Researcher: The site on our target, the bacterial ribosomal protein uL23, poses a mixed problem. Greasy side chains (Leu, Ile, Phe, Pro) lie beside loops whose backbone polar groups want hydrogen-bond partners. A binder has to cover the first without leaving the second unsatisfied. Our starting binder is a nanobody, and residues in both chains are counted sequentially, not by an antibody scheme.

Target, uL23: MITKERLLKTILLPHFSEKATLALENNNTYVFKVSLYATKPVVKAAIEHLFNVTVDGVRIVRLKPKQRLFKGIKGKKKAIKKAYVKLQAGQTIDLAGISA

Starting nanobody: QVQLQESGGGLEQPGGSLRLSCATSGVGYHINTTGWYRQAPGKQRELVATFANNGKIEYADFVEGRFTISRDNAKNTVYLQMNGLRPEDTAVYYCHALALNLRRFELHDYWGQGTQVTVSS

Modeller: One caution: structures and outcomes alike are computed, not measured, each effect coming from a comparison of interface scores given by a structure prediction model. Each mutation is tried on the best design so far, which I call the baseline.

Researcher: Start with CDR2. Binder Asn54 pairs backbone to backbone with target Asn52 and packs against Val53. Does N54Y make the predicted association less stable?

Modeller: Yes, it is predicted to be less stable, so the baseline stays. The model settles on no dependable pose, so I can't list new contacts. Tyr is much bulkier than Asn, and may simply be too large here.

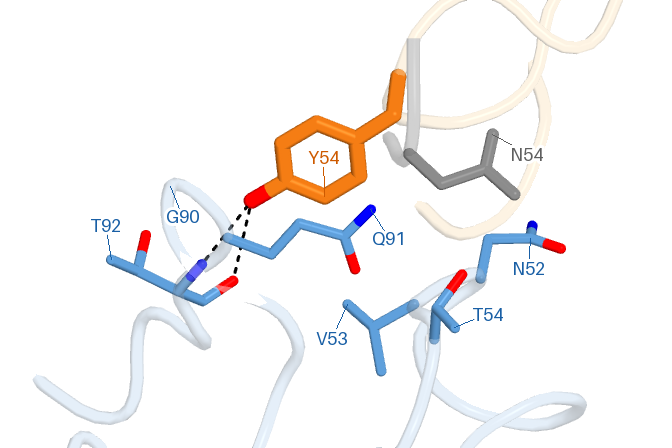
Close-up of N54Y, with the old side chain in gray, the new one in orange and target residues including Asn52, Val53 and Gln91 in blue. Here and below, any dashes link polar atoms that lie close in one sampled model; a bond that most other predictions lack is treated as absent in the text.

Researcher: Now CDR3. Binder Arg103 has no steady contact with the target. Is R103W good or bad for predicted binding?

Modeller: Neither; predicted binding is about the same, and the baseline is kept. Trp103 does pack on target Ile98, but that new greasy contact brings no predicted gain. Perhaps it only offsets the loss of a charged, soluble side chain.

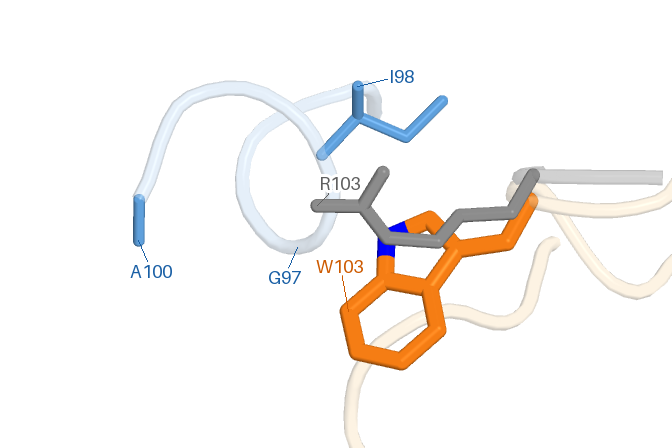
Close-up of R103W beside target residues Gly97, Ile98 and Ala100.

Researcher: In CDR1, the side chain of binder Asn32 hydrogen-bonds to the backbone of target His49 and Leu50 and to Asn52. Its own backbone also bonds to Asn52, and it packs there. Does N32R disrupt the modelled association?

Modeller: Yes, severely: predicted binding is far worse, and the baseline stands. No trustworthy pose emerges. Arg is longer and charged, so it probably can't replace a compact, neutral side chain with this many partners.

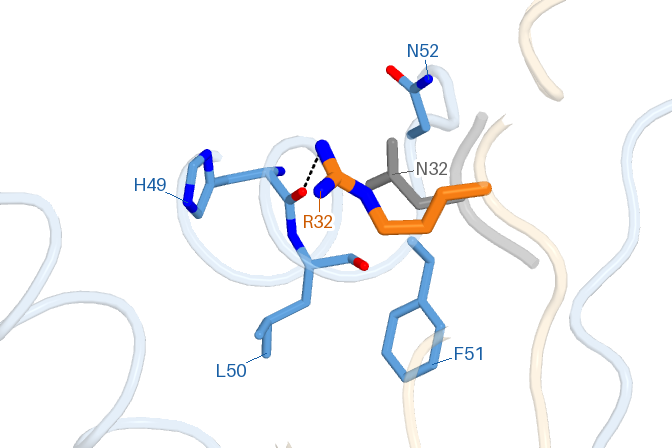
Close-up of N32R with target residues His49, Leu50, Phe51 and Asn52.

Researcher: The next step pairs N54Q with L107I. Asn54 has the contacts you know; binder Leu107, in CDR3, packs on target His49 and Leu50. If the baseline acquires both, which way would binding move?

Modeller: Downward, by a large margin, in the prediction. The baseline is unchanged. Neither new residue can be placed with confidence, and the two came together, so the blame can't be divided. Gln's extra length at 54 is one possible cause.

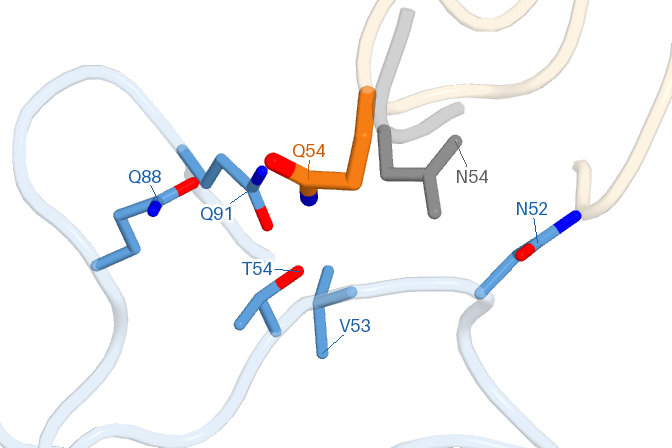
Close-up of N54Q, the variant laid onto the earlier design's pose, with target residues including Asn52, Val53 and Gln91.

Researcher: Take position 107 alone, then. Give me a call on L107F: keep, cut or indifferent?

Modeller: Indifferent; predicted binding is flat, and Leu107 remains in the baseline. Phe107 still packs on target Leu50 but no longer on His49. One greasy side chain replaces another, which may be why little changes.

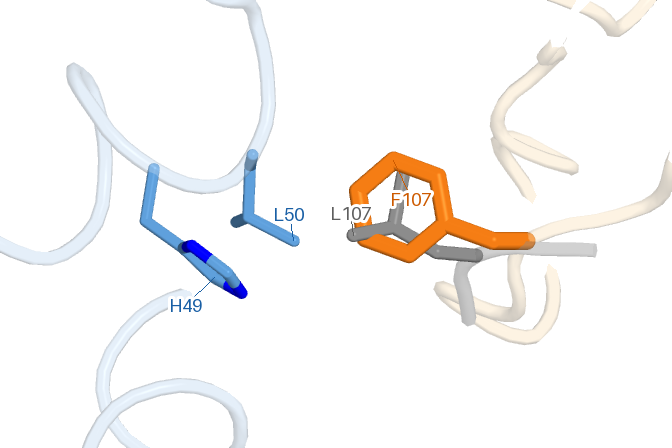
Close-up of L107F with target residues His49 and Leu50.

Researcher: Binder Leu100 packs on target Leu50 and Phe51. Does L100I make the association less stable in the model?

Modeller: Yes, it is predicted to be less stable, and the baseline holds. The pose is too uncertain to read contacts from. Ile is about as greasy and as large as Leu, so neither property explains the drop.

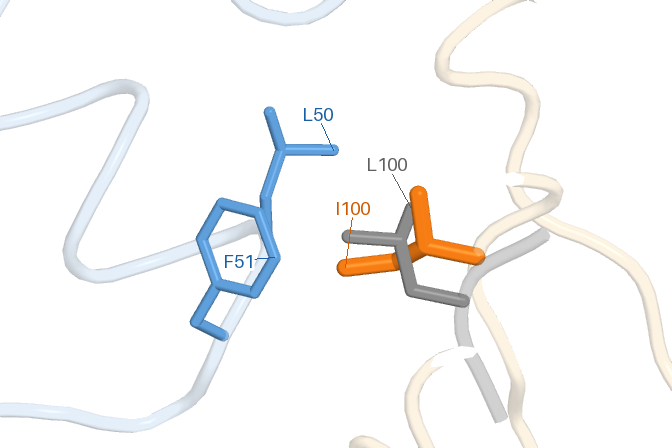
Close-up of L100I with target residues Leu50 and Phe51.

Researcher: Another pair: T33R and L107W. Binder Thr33 hydrogen-bonds to target Asn52, and Leu107 packs as before. Good or bad for predicted binding?

Modeller: Bad, and by a lot; the baseline is retained. Neither replacement has a reliable placement. Both are much larger than what they replace, so crowding is a fair guess, but the step can't say which one matters.

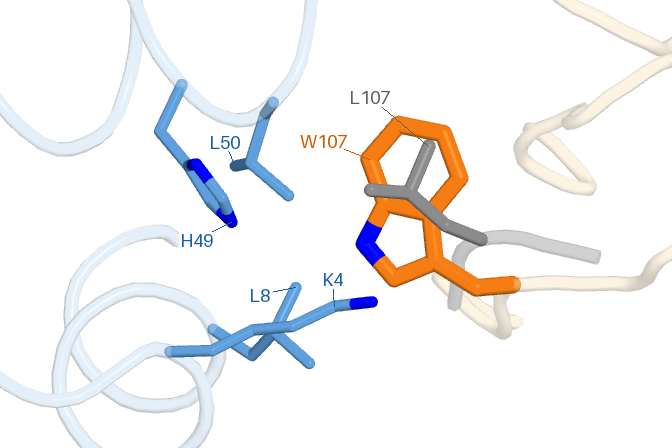
Close-up of L107W with target residues Lys4, Leu8, His49 and Leu50.

Researcher: Binder Leu102 packs on target Phe51, Leu95 and Ile98. Does L102M disrupt the predicted association?

Modeller: No, the association is promoted: predicted binding is better, and L102M joins the baseline. Met102 packs on Phe51 and Ile98, without the Leu95 contact. The contact list therefore doesn't explain the gain, though Met is still greasy and is more flexible than Leu.

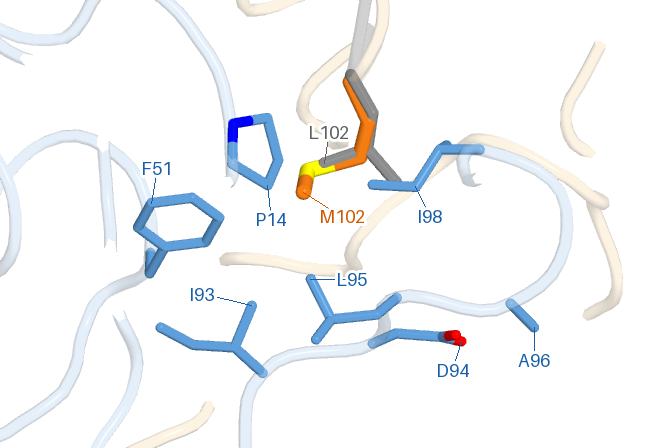
Close-up of L102M with target residues including Phe51, Leu95 and Ile98.

Researcher: Back to Asn54. In this baseline it keeps its backbone pairing with target Asn52, packs on Asn52 and Val53, and its backbone also bonds to Gln91. If the baseline acquires N54L, which direction would binding move?

Modeller: Sharply downward, the model predicts, so Asn54 stays. No firm pose is found for Leu54. It is similar in size to Asn but greasy, so the loss of polarity is a likely problem beside these polar partners.

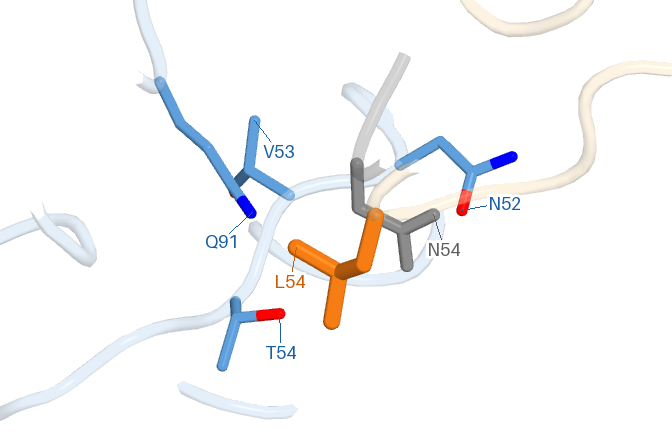
Close-up of N54L, the variant laid onto the earlier design's pose, with target residues Asn52, Val53, Thr54 and Gln91.

Researcher: Its neighbour, binder Asn53, uses its side chain to hydrogen-bond to the backbone of target Phe51 and Thr92, and packs on Asn52. N53D: keep, cut or indifferent?

Modeller: Cut; predicted binding is far worse, and the baseline stays put. The model can't place Asp53 reliably. Asp is nearly the same size as Asn but negatively charged, so charge is the natural suspect.

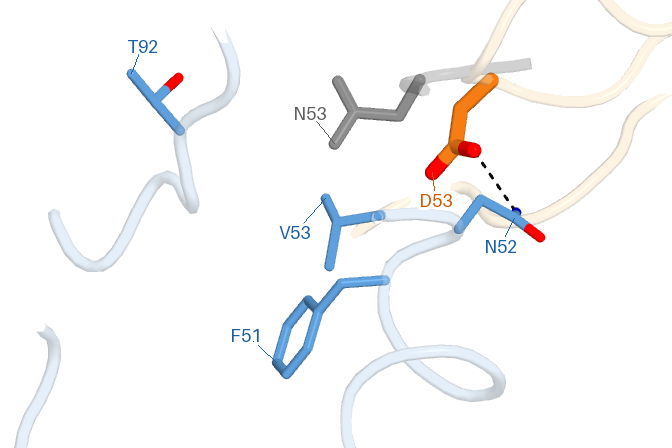
Close-up of N53D with target residues Phe51, Asn52, Val53 and Thr92.

Researcher: Binder His30 hydrogen-bonds through its side chain to the backbone of target Phe51 and Asp94, and packs on Phe51 and Ile93. Does H30V make the modelled association less stable?

Modeller: Yes, far less stable by prediction, and His30 is kept. Val30 packs on Phe51 and Leu95. Elsewhere, Met102 gains Pro14 and Phe105 gains Leu50, while the backbone pairing of binder Gly28 with target Ala96 is lost. Val's side chain can't hydrogen-bond, so the added greasy contacts probably don't repay the lost polar ones.

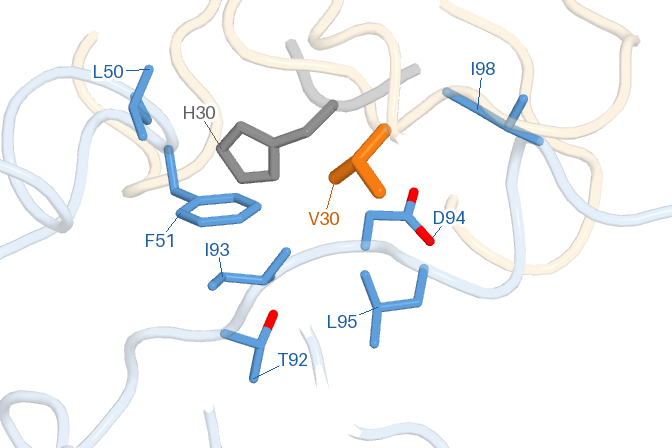
Close-up of H30V with target residues including Phe51, Ile93, Asp94 and Leu95.

Researcher: Next, L100Y with F105V. Leu100 packs on target Leu50 and Phe51; binder Phe105 packs on Ile11, Pro14 and Phe32. Good or bad for predicted binding?

Modeller: Bad, by a wide margin, so neither enters the baseline. Both positions lack a confident placement. Tyr is bigger and more polar than Leu, and Val much smaller than Phe, so either could spoil the greasy packing; the step doesn't separate them.

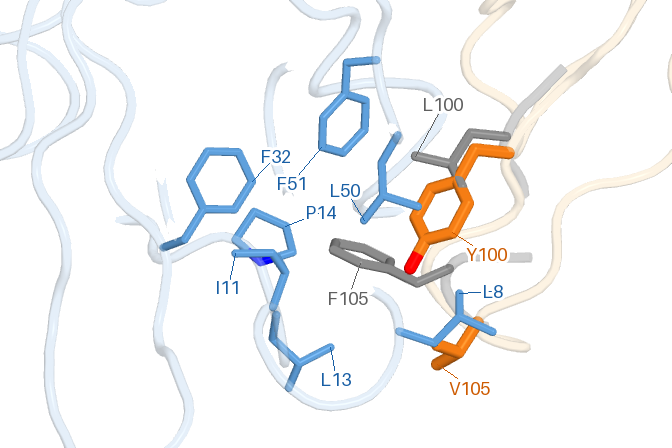
Close-up of L100Y and F105V with target residues including Ile11, Pro14, Phe32, Leu50 and Phe51.

Researcher: Another combination: N53H and L100V. Asn53 and Leu100 have the contacts already described. Does the pair disrupt the predicted association?

Modeller: No, it is promoted; predicted binding improves, and both mutations enter the baseline. His53 packs on target Asn52 and hydrogen-bonds to the backbone of Thr92, though no longer to that of Phe51. Val100 still packs on Leu50 and Phe51. His30 gains packing on Asp94, and Phe105 on Leu12 and Leu13, while Asn54 loses Val53. Both replacements keep the polar or greasy character of their positions, but the credit can't be split.

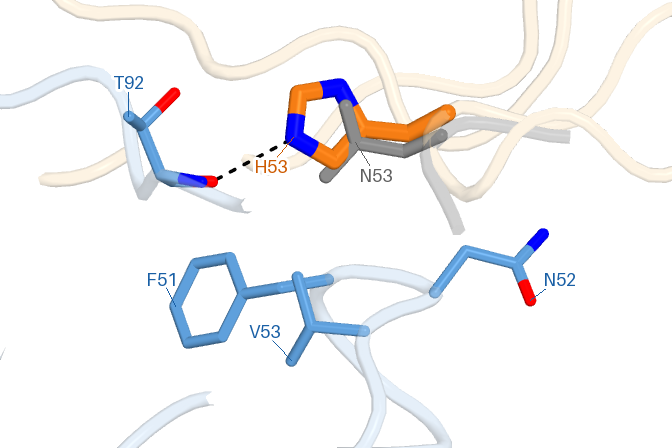
Close-up of N53H with target residues Phe51, Asn52, Val53 and Thr92.

Researcher: Asn32 again, with its hydrogen bonds to target His49, Leu50 and Asn52 unchanged. Suppose the baseline acquires N32Q: which way does binding go?

Modeller: Downward in the prediction, so Asn32 remains. Gln32 keeps the bonds to the backbone of His49 and Leu50, and its own backbone still bonds to Asn52. It adds packing on Phe51 but loses the side-chain bond to Asn52. Gln has the same amide on a longer chain, so length is the likely fault.

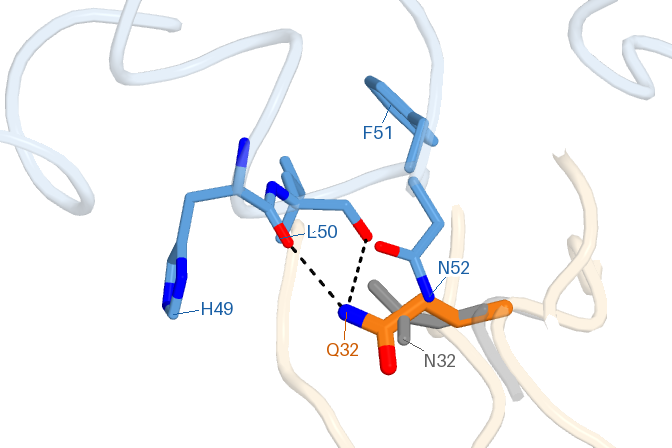
Close-up of N32Q with target residues His49, Leu50, Phe51 and Asn52.

Researcher: Now N32F together with A52Y. Asn32 is as before; binder Ala52 makes only slight contact with target Asn52. Keep, cut or indifferent?

Modeller: Cut; the model expects far weaker binding, and the baseline is untouched. Neither aromatic residue gets a dependable pose. Phe32 can't make Asn32's side-chain hydrogen bonds, a plausible part of the loss, but Tyr52's share is unknown.

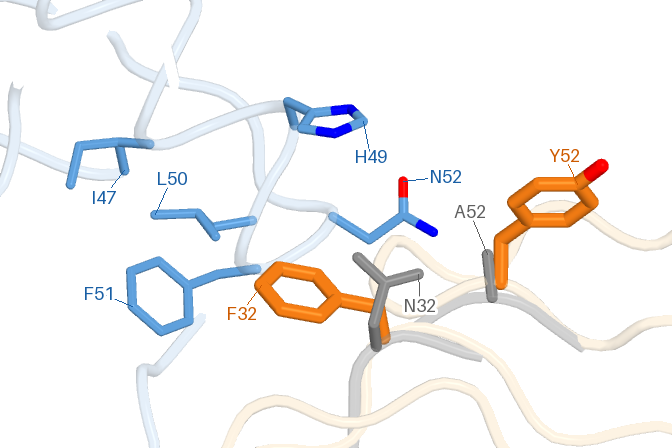
Close-up of N32F and A52Y, the variant laid onto the earlier design's pose, with target residues including His49, Leu50 and Asn52.

Researcher: Binder Phe105 now packs on target Ile11, Leu12, Leu13, Pro14, Phe32 and Phe51. Does F105M make the predicted association less stable?

Modeller: No, more stable by prediction, and F105M becomes part of the baseline. Met105 packs on Ile11, Leu13, Pro14 and Phe51, giving up Leu12 and Phe32. Fewer contacts don't explain a gain; a flexible, greasy chain may fit well here, but that is a guess.

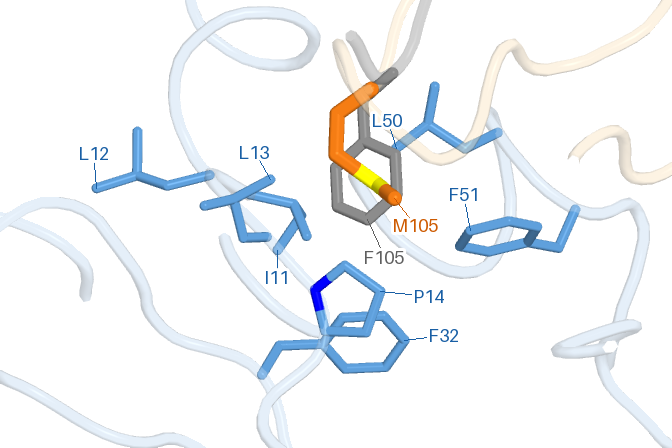
Close-up of F105M with target residues including Ile11, Leu13, Pro14, Phe32 and Phe51.

Researcher: Consider Y29D with R103E. Binder Tyr29 only grazes target Asp94. Arg103 now hydrogen-bonds through its side chain to the backbone of Gly97 and packs on Ile98. Good or bad for predicted binding?

Modeller: Bad, and strongly so; the baseline keeps Tyr29 and Arg103. Neither acidic residue is placed with confidence. One puts negative charge near target Asp94 and the other reverses Arg's charge, so charge is a reasonable suspect, with the shares unresolved.

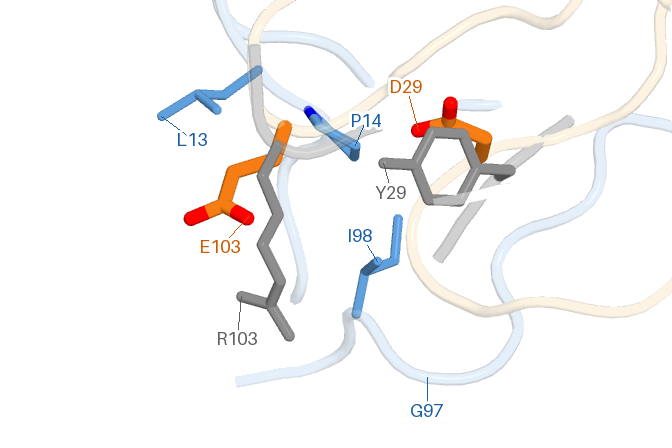
Close-up of Y29D and R103E, the variant laid onto the earlier design's pose, with target residues Leu13, Pro14, Gly97 and Ile98.

Researcher: And N54F? Asn54 still pairs backbone to backbone with target Asn52 and packs on it. Does this mutation disrupt the modelled association?

Modeller: Yes, badly: predicted binding is far worse, and the baseline keeps Asn54. Phe54 packs on Ile11, Leu50, Phe51 and Ile98, but the whole pose shifts. Asn32 and Thr33 lose their hydrogen bonds to Asn52, and His53 loses its bond to the Thr92 backbone. Large, greasy Phe seems to win its contacts at the expense of the polar ones.

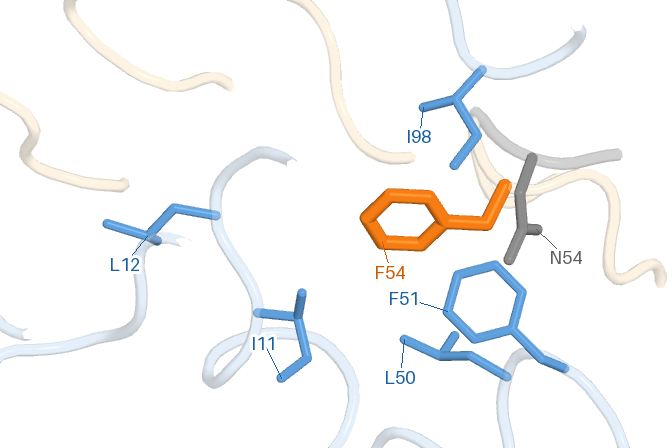
Close-up of N54F, the old binder laid onto the new pose, with target residues including Ile11, Leu50, Phe51 and Ile98.

Researcher: So which design stands as the overall best?

Modeller: The one carrying L102M, N53H, L100V and F105M, predicted to bind far better than the start, with a confident modelled interface.

Best design: QVQLQESGGGLEQPGGSLRLSCATSGVGYHINTTGWYRQAPGKQRELVATFAHNGKIEYADFVEGRFTISRDNAKNTVYLQMNGLRPEDTAVYYCHALAVNMRRMELHDYWGQGTQVTVSS

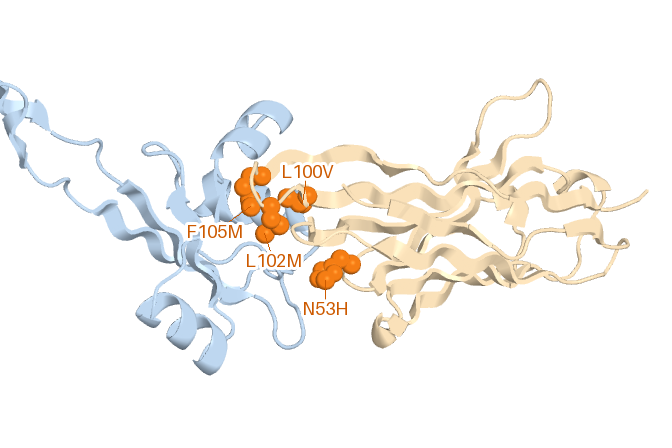
The whole final complex, target in pale blue and binder in pale orange, with the side chains that differ from the start as orange spheres.

Researcher: What does this target want from a binder?

Modeller: The predictions favor two kinds of surface side by side. CDR1 and CDR2 supply the polar half. Asn32 looks best as a compact, neutral amide, since even Gln is predicted to be worse. His30 needs to hydrogen-bond, which Val can't do. Position 53 tolerates Asn or His but not Asp, and at 54 every replacement tried lowers predicted binding, although Gln was tested only in a pair. Thr33 also bonds to Asn52, but its one replacement, Arg, came with another mutation.

CDR3 supplies the greasy half, covering Leu50, Phe51, Ile98 and the Ile11 to Pro14 stretch. Met is favored at 102 and 105. Position 100 accepts Val in the best design, though Ile is predicted to be worse in an earlier one. Position 107 takes Leu or Phe about equally. Arg103 is worth keeping for its bond to the Gly97 backbone, although Trp was neutral in the starting design.

What to avoid is bulk or grease at 54, and negative charge at 53. Acidic residues at 29 and 103 also look risky, though they were only tried together. More greasy contact is no advantage when it costs the hydrogen bonds to the loops.